The target is the GrdX protein from Bacillota: MSCIIFTNNPLIKDVFSSTYEIQFCEKDYIGVLETVRDKIHLGHILLSHPLAGSIKPNETPYRTILISKNKKNLDYNSLSIIESAITTARKFMENKMTPNWTDIALLDFQTVDFSLIEGILNNMTNFE

The starting design is a 71-residue minibinder: SFMKEHLRFLINQLKEDVVKFEKAVRAVKARGRRLGEENTPPTQLFVQTFEDQVDTLKWLISELEAILAAL

Co-folded model of the target and the binder:
């Protein structure tokens, strides 16, 4: 697989680090998006939608995004999509507070995020 | 073109995510019934959160399909 996984989800880091290249982001939901935006400016392309694979930013703290390992010229689709995603995520945060989730609920959010990413990884085609 | 193929790839992944979230909603509801927790506030909030994510994914698909159609 020719991808890099950007995530703040510790379950994804723990399970996939031996198989995939992981960039673990000690950042909040929007921080993960902004880190990926920087990589897009360097020529990486999105292999997953920045708002997919995990729940809305005002509900879950976790975000996982896949990008290409190889760099090319700036990809306009990826740039447009990541900028729209950041704008959308900021709007959700302005009007809503994240619920005080129990530890069990946080684990469920981690597990769902993992399940969706596992599905993407199993079906991924190479767009390098 | 690569731009169109890239958008189709992302759209197809989002469509698969919708199916997975819909399954997850059903599984969480079934777990609640088995455990007698279906009507507890934490379970109801969690289910509602997942249902809202399905709507969000469908909205994202619509936005990308509009971009694809304009190319």

The binder lays two helices across a site made of target loops, including the stretch from I45 to T60, and the helices beside them. There the target offers hydrophobic side chains such as L47, I81, F109 and L116 among polar ones such as N77, D108 and N123. All structures and binding effects described here are computed predictions, not laboratory measurements. Each mutant is made from the current lead, initially the starting design, and compared with it.

Problem: Does E5→D/Q13→L impair binding to the target?

Solution: No; predicted binding is left intact. On the first helix, position 5 only grazes target F127 with either acid. Leucine at 13 rests against target I120 and N123, which glutamine only brushed, but the pair brings no net gain and is not kept.

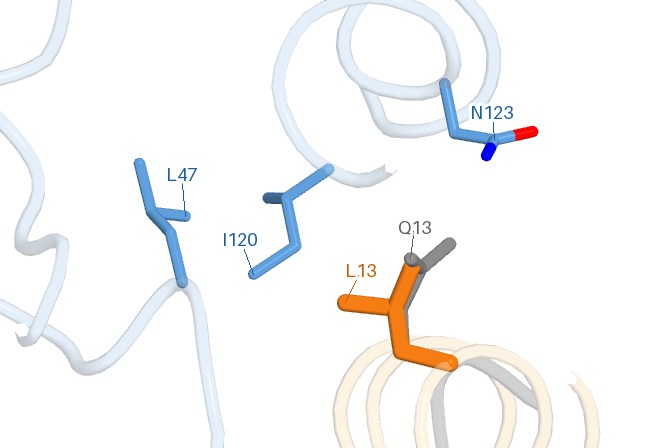
Q13→L beside target L47, I120 and N123, with the old side chain gray, the new one orange and target residues blue. Throughout, dashed lines are the polar contacts of just the one model drawn; the text goes by what most predictions agree on, which may be fewer bonds.

Problem: Does F21→V improve binding, or is it a liability?

Solution: It improves predicted binding, and this mutant becomes the current lead. The first-helix phenylalanine touched target I55, V112 and L116, while valine reaches only L116. Binder D52 also gains a salt bridge to target K56. Perhaps the smaller side chain lets the helices settle more comfortably.

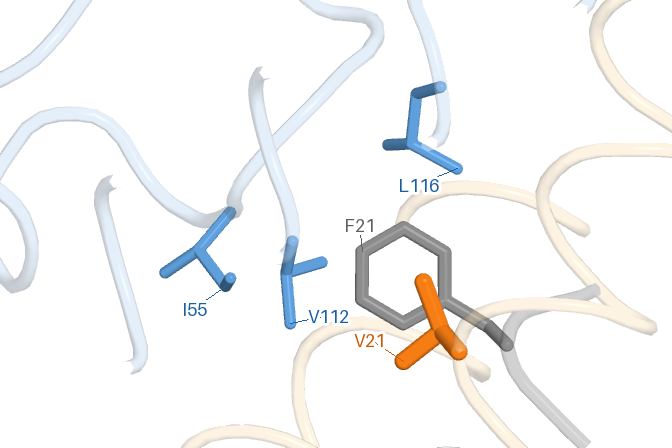
F21→V with target I55, V112 and L116.

Problem: Does F9→H/R31→V confer improved recognition of the target?

Solution: No, predicted recognition worsens sharply, and the binder cannot be placed reliably. F9 had rested on target L47 and F127, and R31 had paired with target D108. One replacement makes a hydrophobic contact more polar and the other removes a charge, so either could be responsible.

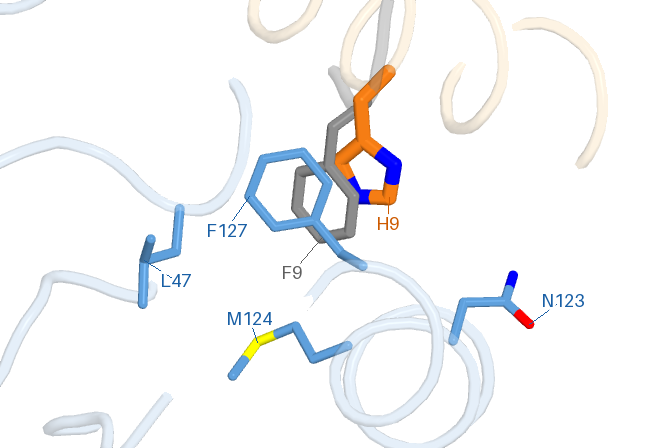
F9→H with target L47, N123, M124 and F127.

Problem: Does M3→N/L60→Q impair binding?

Solution: Yes, modelled binding is badly impaired. Position 3 loses its backbone hydrogen bond to target N77, and nearby binder residues F2, H6 and L7 lose packing. On the second helix, glutamine at 60 still meets target H49 and L51, though an amide may suit them less than leucine does. The two effects cannot be separated.

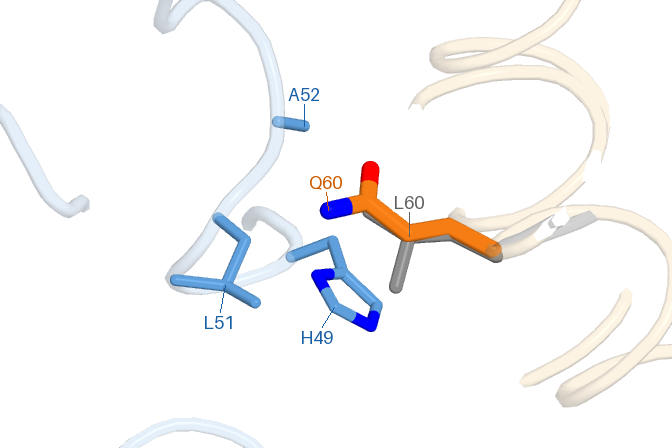
L60→Q with target H49, L51 and A52.

Problem: Does Q53→Y improve binding, or is it a liability?

Solution: It's a predicted liability. This second-helix glutamine only skimmed target S54, whereas tyrosine lies against target G53 and S54. The added contact does not explain the decline.

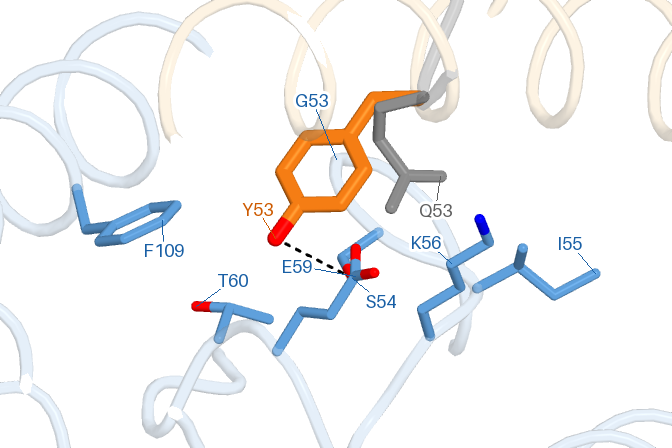
Q53→Y near target G53, S54, I55 and K56.

Problem: Does L10→V/F50→W confer improved recognition?

Solution: No, computed recognition is far worse, with no dependable binding arrangement. L10 on the first helix had covered target L47 and S48, and F50 on the second had covered target F109 and V112. Shortening one side chain or enlarging the other could spoil the fit.

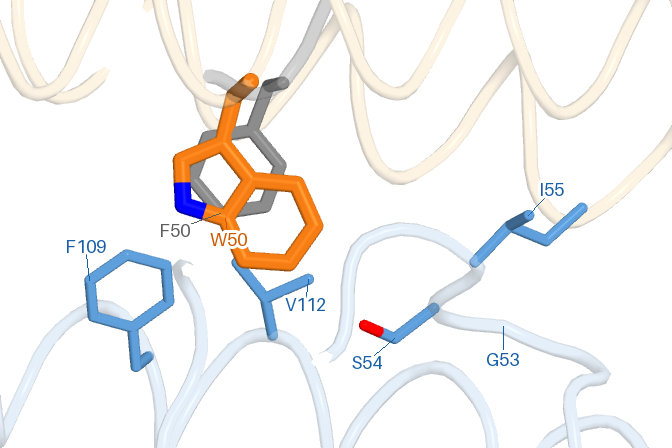
F50→W near target I55, F109 and V112.

Problem: Does F2→I/H6→Y impair binding?

Solution: Yes, binding is predicted to suffer. At the start of the first helix, isoleucine gives up the contacts F2 made with target I45 and F127. Tyrosine at 6 preserves the hydrogen bond to the backbone of target L46 but packs against that residue instead of F127. Uncovering target F127 may outweigh the hydrogen bonds gained elsewhere.

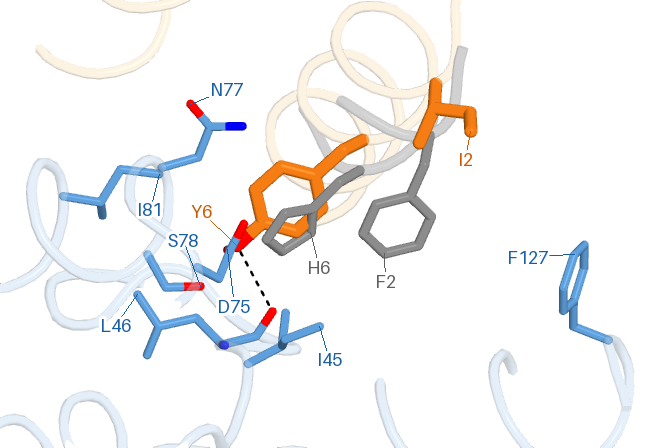
F2→I/H6→Y near target I45, L46, D75 and F127.

Problem: Does L14→R improve binding, or is it a liability?

Solution: It's a severe liability in the prediction, which finds no convincing placement for the binder. L14, on the first helix, had nestled against target H49 and A52. A long, charged arginine probably finds neither room nor a compensating charge there.

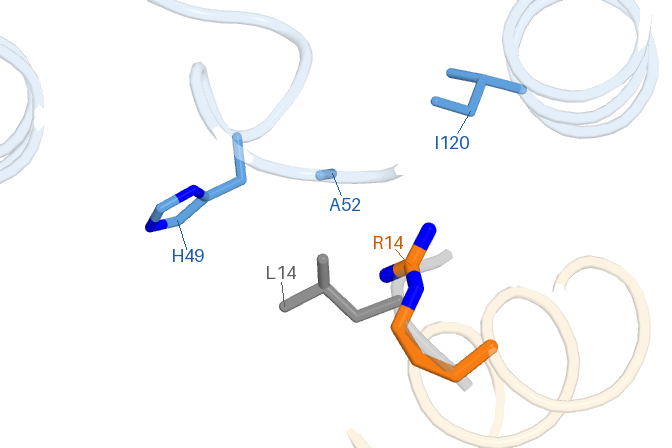
L14→R with target H49, A52 and I120.

Problem: Does F46→N/Q53→V confer improved recognition?

Solution: No; predicted recognition is essentially unaffected, and the current lead stays. F46 on the second helix spanned target W101, A105, D108 and F109. Asparagine trades that packing for a hydrogen bond to target D108, while valine at 53 meets target G53. The large ring seems dispensable, at least in this pairing.

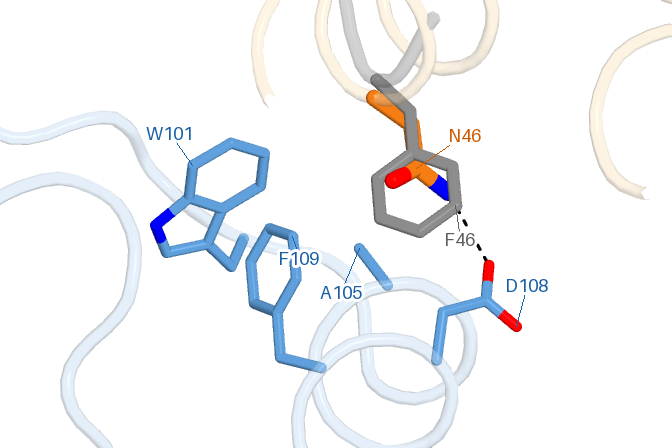
F46→N with target W101, A105, D108 and F109.

Problem: Does R31→D impair binding?

Solution: Yes, predicted binding is greatly impaired. Arginine formed a salt bridge with target D108, while aspartate makes no lasting contact. Reversing the charge removes an attraction and probably adds repulsion between the two acids.

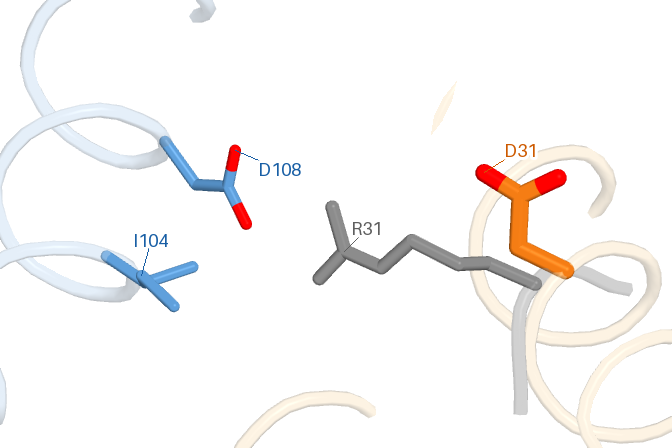
R31→D with target I104 and D108.

Problem: Does I67→M improve binding, or is it a liability?

Solution: It improves modelled binding and joins the current lead. Near the end of the second helix, isoleucine had no stable hold on the target. Methionine reaches target I81, plausibly because its longer, flexible chain spans a gap that the branched one cannot.

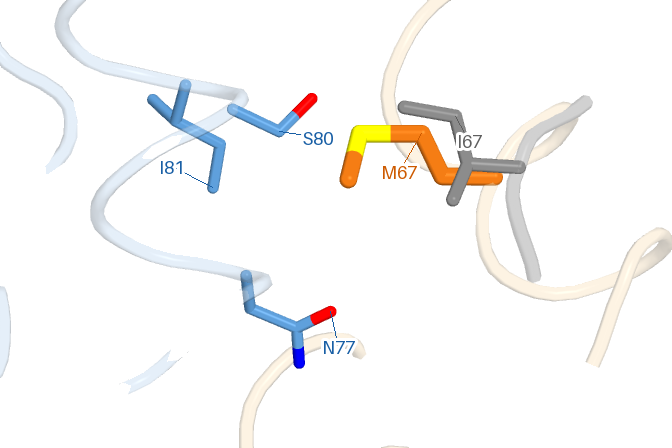
I67→M with target N77, S80 and I81.

Problem: Does Q13→N confer improved recognition?

Solution: Yes, predicted recognition improves, and the replacement is carried forward. Asparagine keeps the packing glutamine now has with target I120 and adds a hydrogen bond to target N123. Being one carbon shorter seems to position the amide better. Binder H6 also gains a hydrogen bond to target D75, although binder D52 loses its salt bridge.

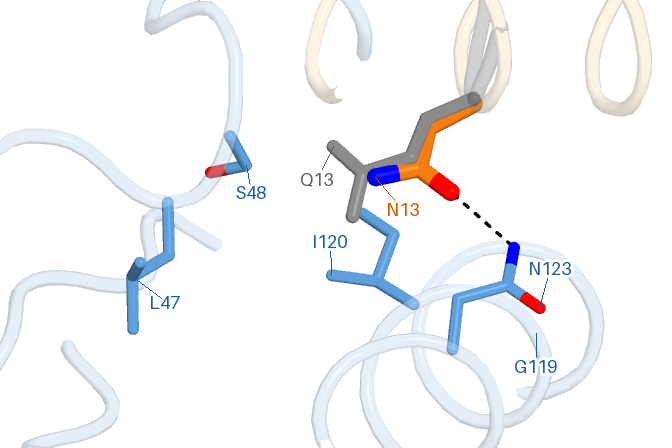
Q13→N near target L47, I120 and N123.

Problem: Does N12→Q impair binding?

Solution: No; binding is expected to stay much the same, and the current lead stands. This first-helix asparagine only brushed target N123, and glutamine finds no regular partner, so little appears to be at stake here.

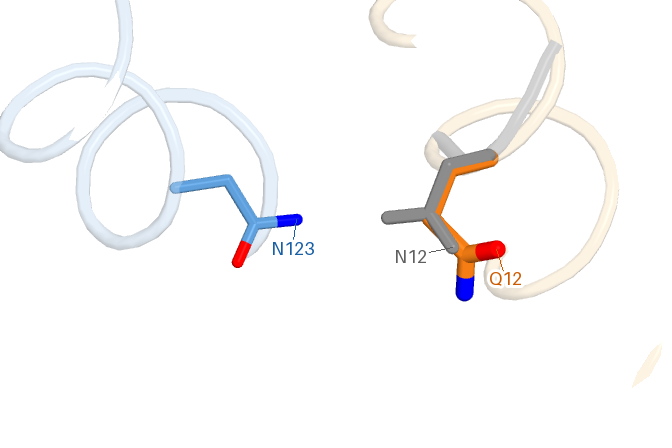
N12→Q with target N123.

Problem: Does F50→W alone improve binding, or is it a liability?

Solution: Neither; it's neutral in the prediction and is not adopted. Tryptophan retains the contacts with target F109 and V112 and extends to D108. This casts suspicion on L10→V in the earlier pair, although the current lead has changed since then.

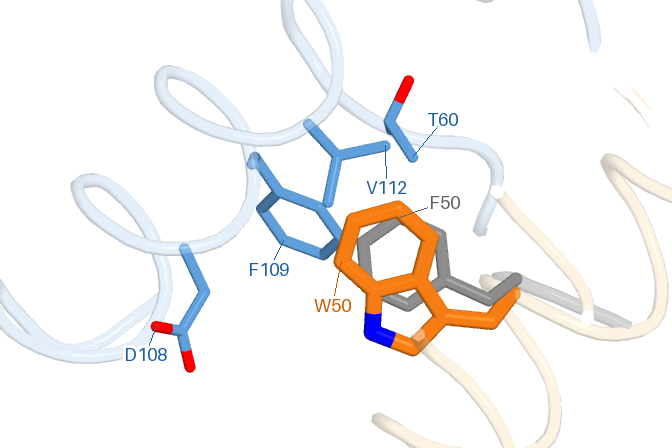
F50→W with target T60, D108, F109 and V112.

Problem: Does F9→A confer improved recognition?

Solution: No, modelled recognition worsens greatly. The first-helix ring sat among target L47, N123, M124 and F127, and alanine's methyl group holds none of them. This single replacement suggests that filling the largely hydrophobic patch is central to the interface.

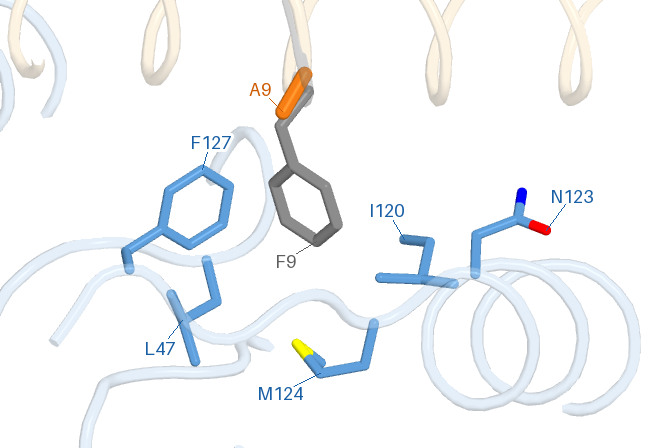
F9→A near target L47, N123, M124 and F127.

Problem: Does N13→Y/F46→D impair binding?

Solution: Yes, predicted binding is severely impaired, and no trustworthy complex emerges. Tyrosine may be too bulky where asparagine met target I120 and N123. Aspartate at 46 would put a negative charge near target D108, where the ring used to pack. Either or both could do the damage.

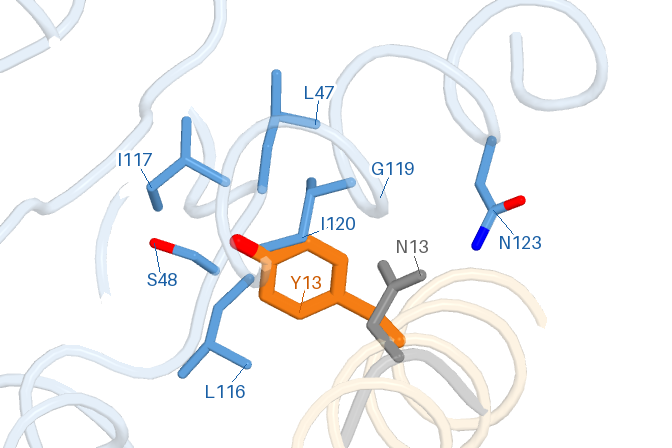
N13→Y, laid onto the earlier design's pose, near target L47, I120 and N123.

Problem: Does F46→T/W59→F improve binding, or is it a liability?

Solution: It improves predicted binding, and both second-helix replacements enter the current lead. Of the old ring's partners, threonine keeps only target F109, and position 59 lets go of target T88. Meanwhile binder P42, T49 and F50 gain contacts with target T102, T60 and D108, respectively. Less bulk may let the helix sit better, but neither replacement can be credited alone.

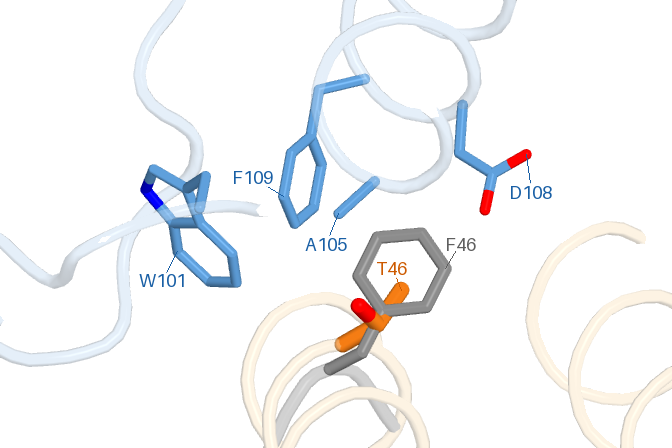
F46→T with target W101, A105, D108 and F109.

Problem: Does K20→Q/F50→W confer improved recognition?

Solution: No, computed recognition is much worse. On the first helix, glutamine still touches target L116 but loses lysine's hydrogen bond to the backbone of target S115. Tryptophan keeps target V112 but exchanges D108 and F109 for I55. It was tolerated alongside binder F46 and sits differently alongside T46, so K20→Q need not be solely to blame.

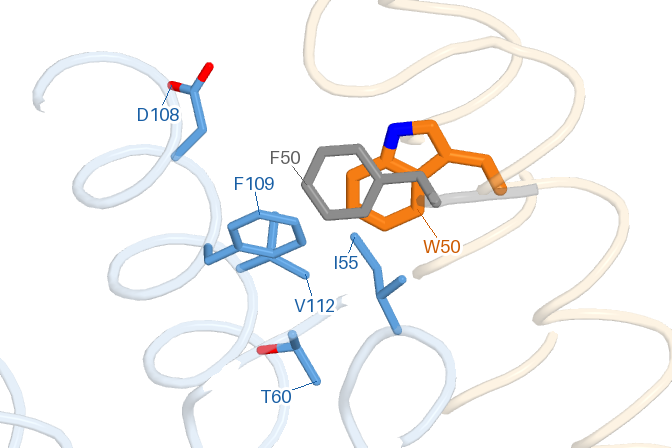
F50→W near target I55, D108, F109 and V112.

Problem: Does P42→K/L45→M impair binding?

Solution: No; predicted binding is left intact, and the current lead is retained. Early in the second helix, lysine meets target T102 as proline did, and methionine takes over leucine's contacts with target P99 and W101. These positions appear to accept some variety.

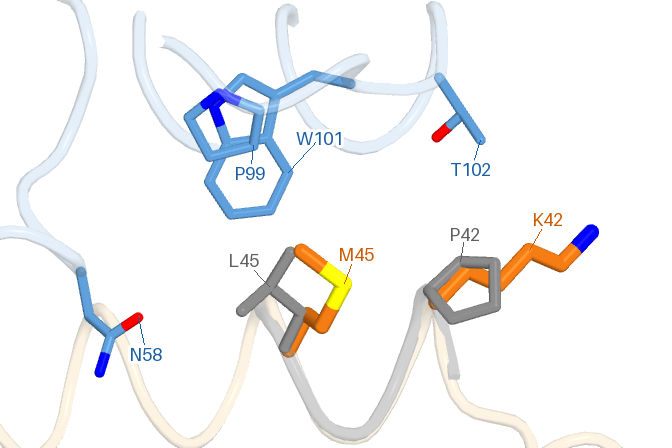
P42→K/L45→M with target N58, P99, W101 and T102.

The best design overall carries Q13→N/F21→V/F46→T/W59→F/I67→M. Its interface is modelled with confidence, and it is predicted to bind far better than the starting design.

Its sequence is: SFMKEHLRFLINNLKEDVVKVEKAVRAVKARGRRLGEENTPPTQLTVQTFEDQVDTLKFLISELEAMLAAL

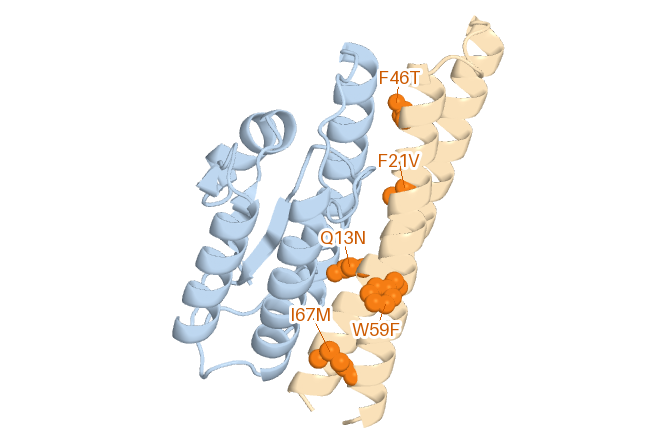
The whole final complex, with the target pale blue, the binder pale orange and side chains that differ from the start as orange spheres.

The predictions favor a binder with two clear anchors: a phenylalanine at 9 for the target patch of L47, M124 and F127, and a positively charged arginine at 31 opposite target D108. They also favor keeping leucine at 14 against target H49, with a short amide at 13 to hydrogen bond to target N123, a compact valine at 21 beside target L116, and methionine at 67 to reach target I81.

Around target F109 and V112, the preferred arrangement is phenylalanine at 50 with a smaller, uncharged threonine at 46, the latter tried only together with phenylalanine at 59. Binder F2, M3, H6, L10, K20 and L60 look worth preserving, though that evidence also comes from paired replacements.

The choices to avoid are alanine at 9, arginine at 14, aspartate at 31 and tyrosine at 53, along with the combination of tyrosine at 13 and aspartate at 46. Extra contact is an unreliable guide on this target, where the predictions favor side chains matched in length and charge to the surface they face.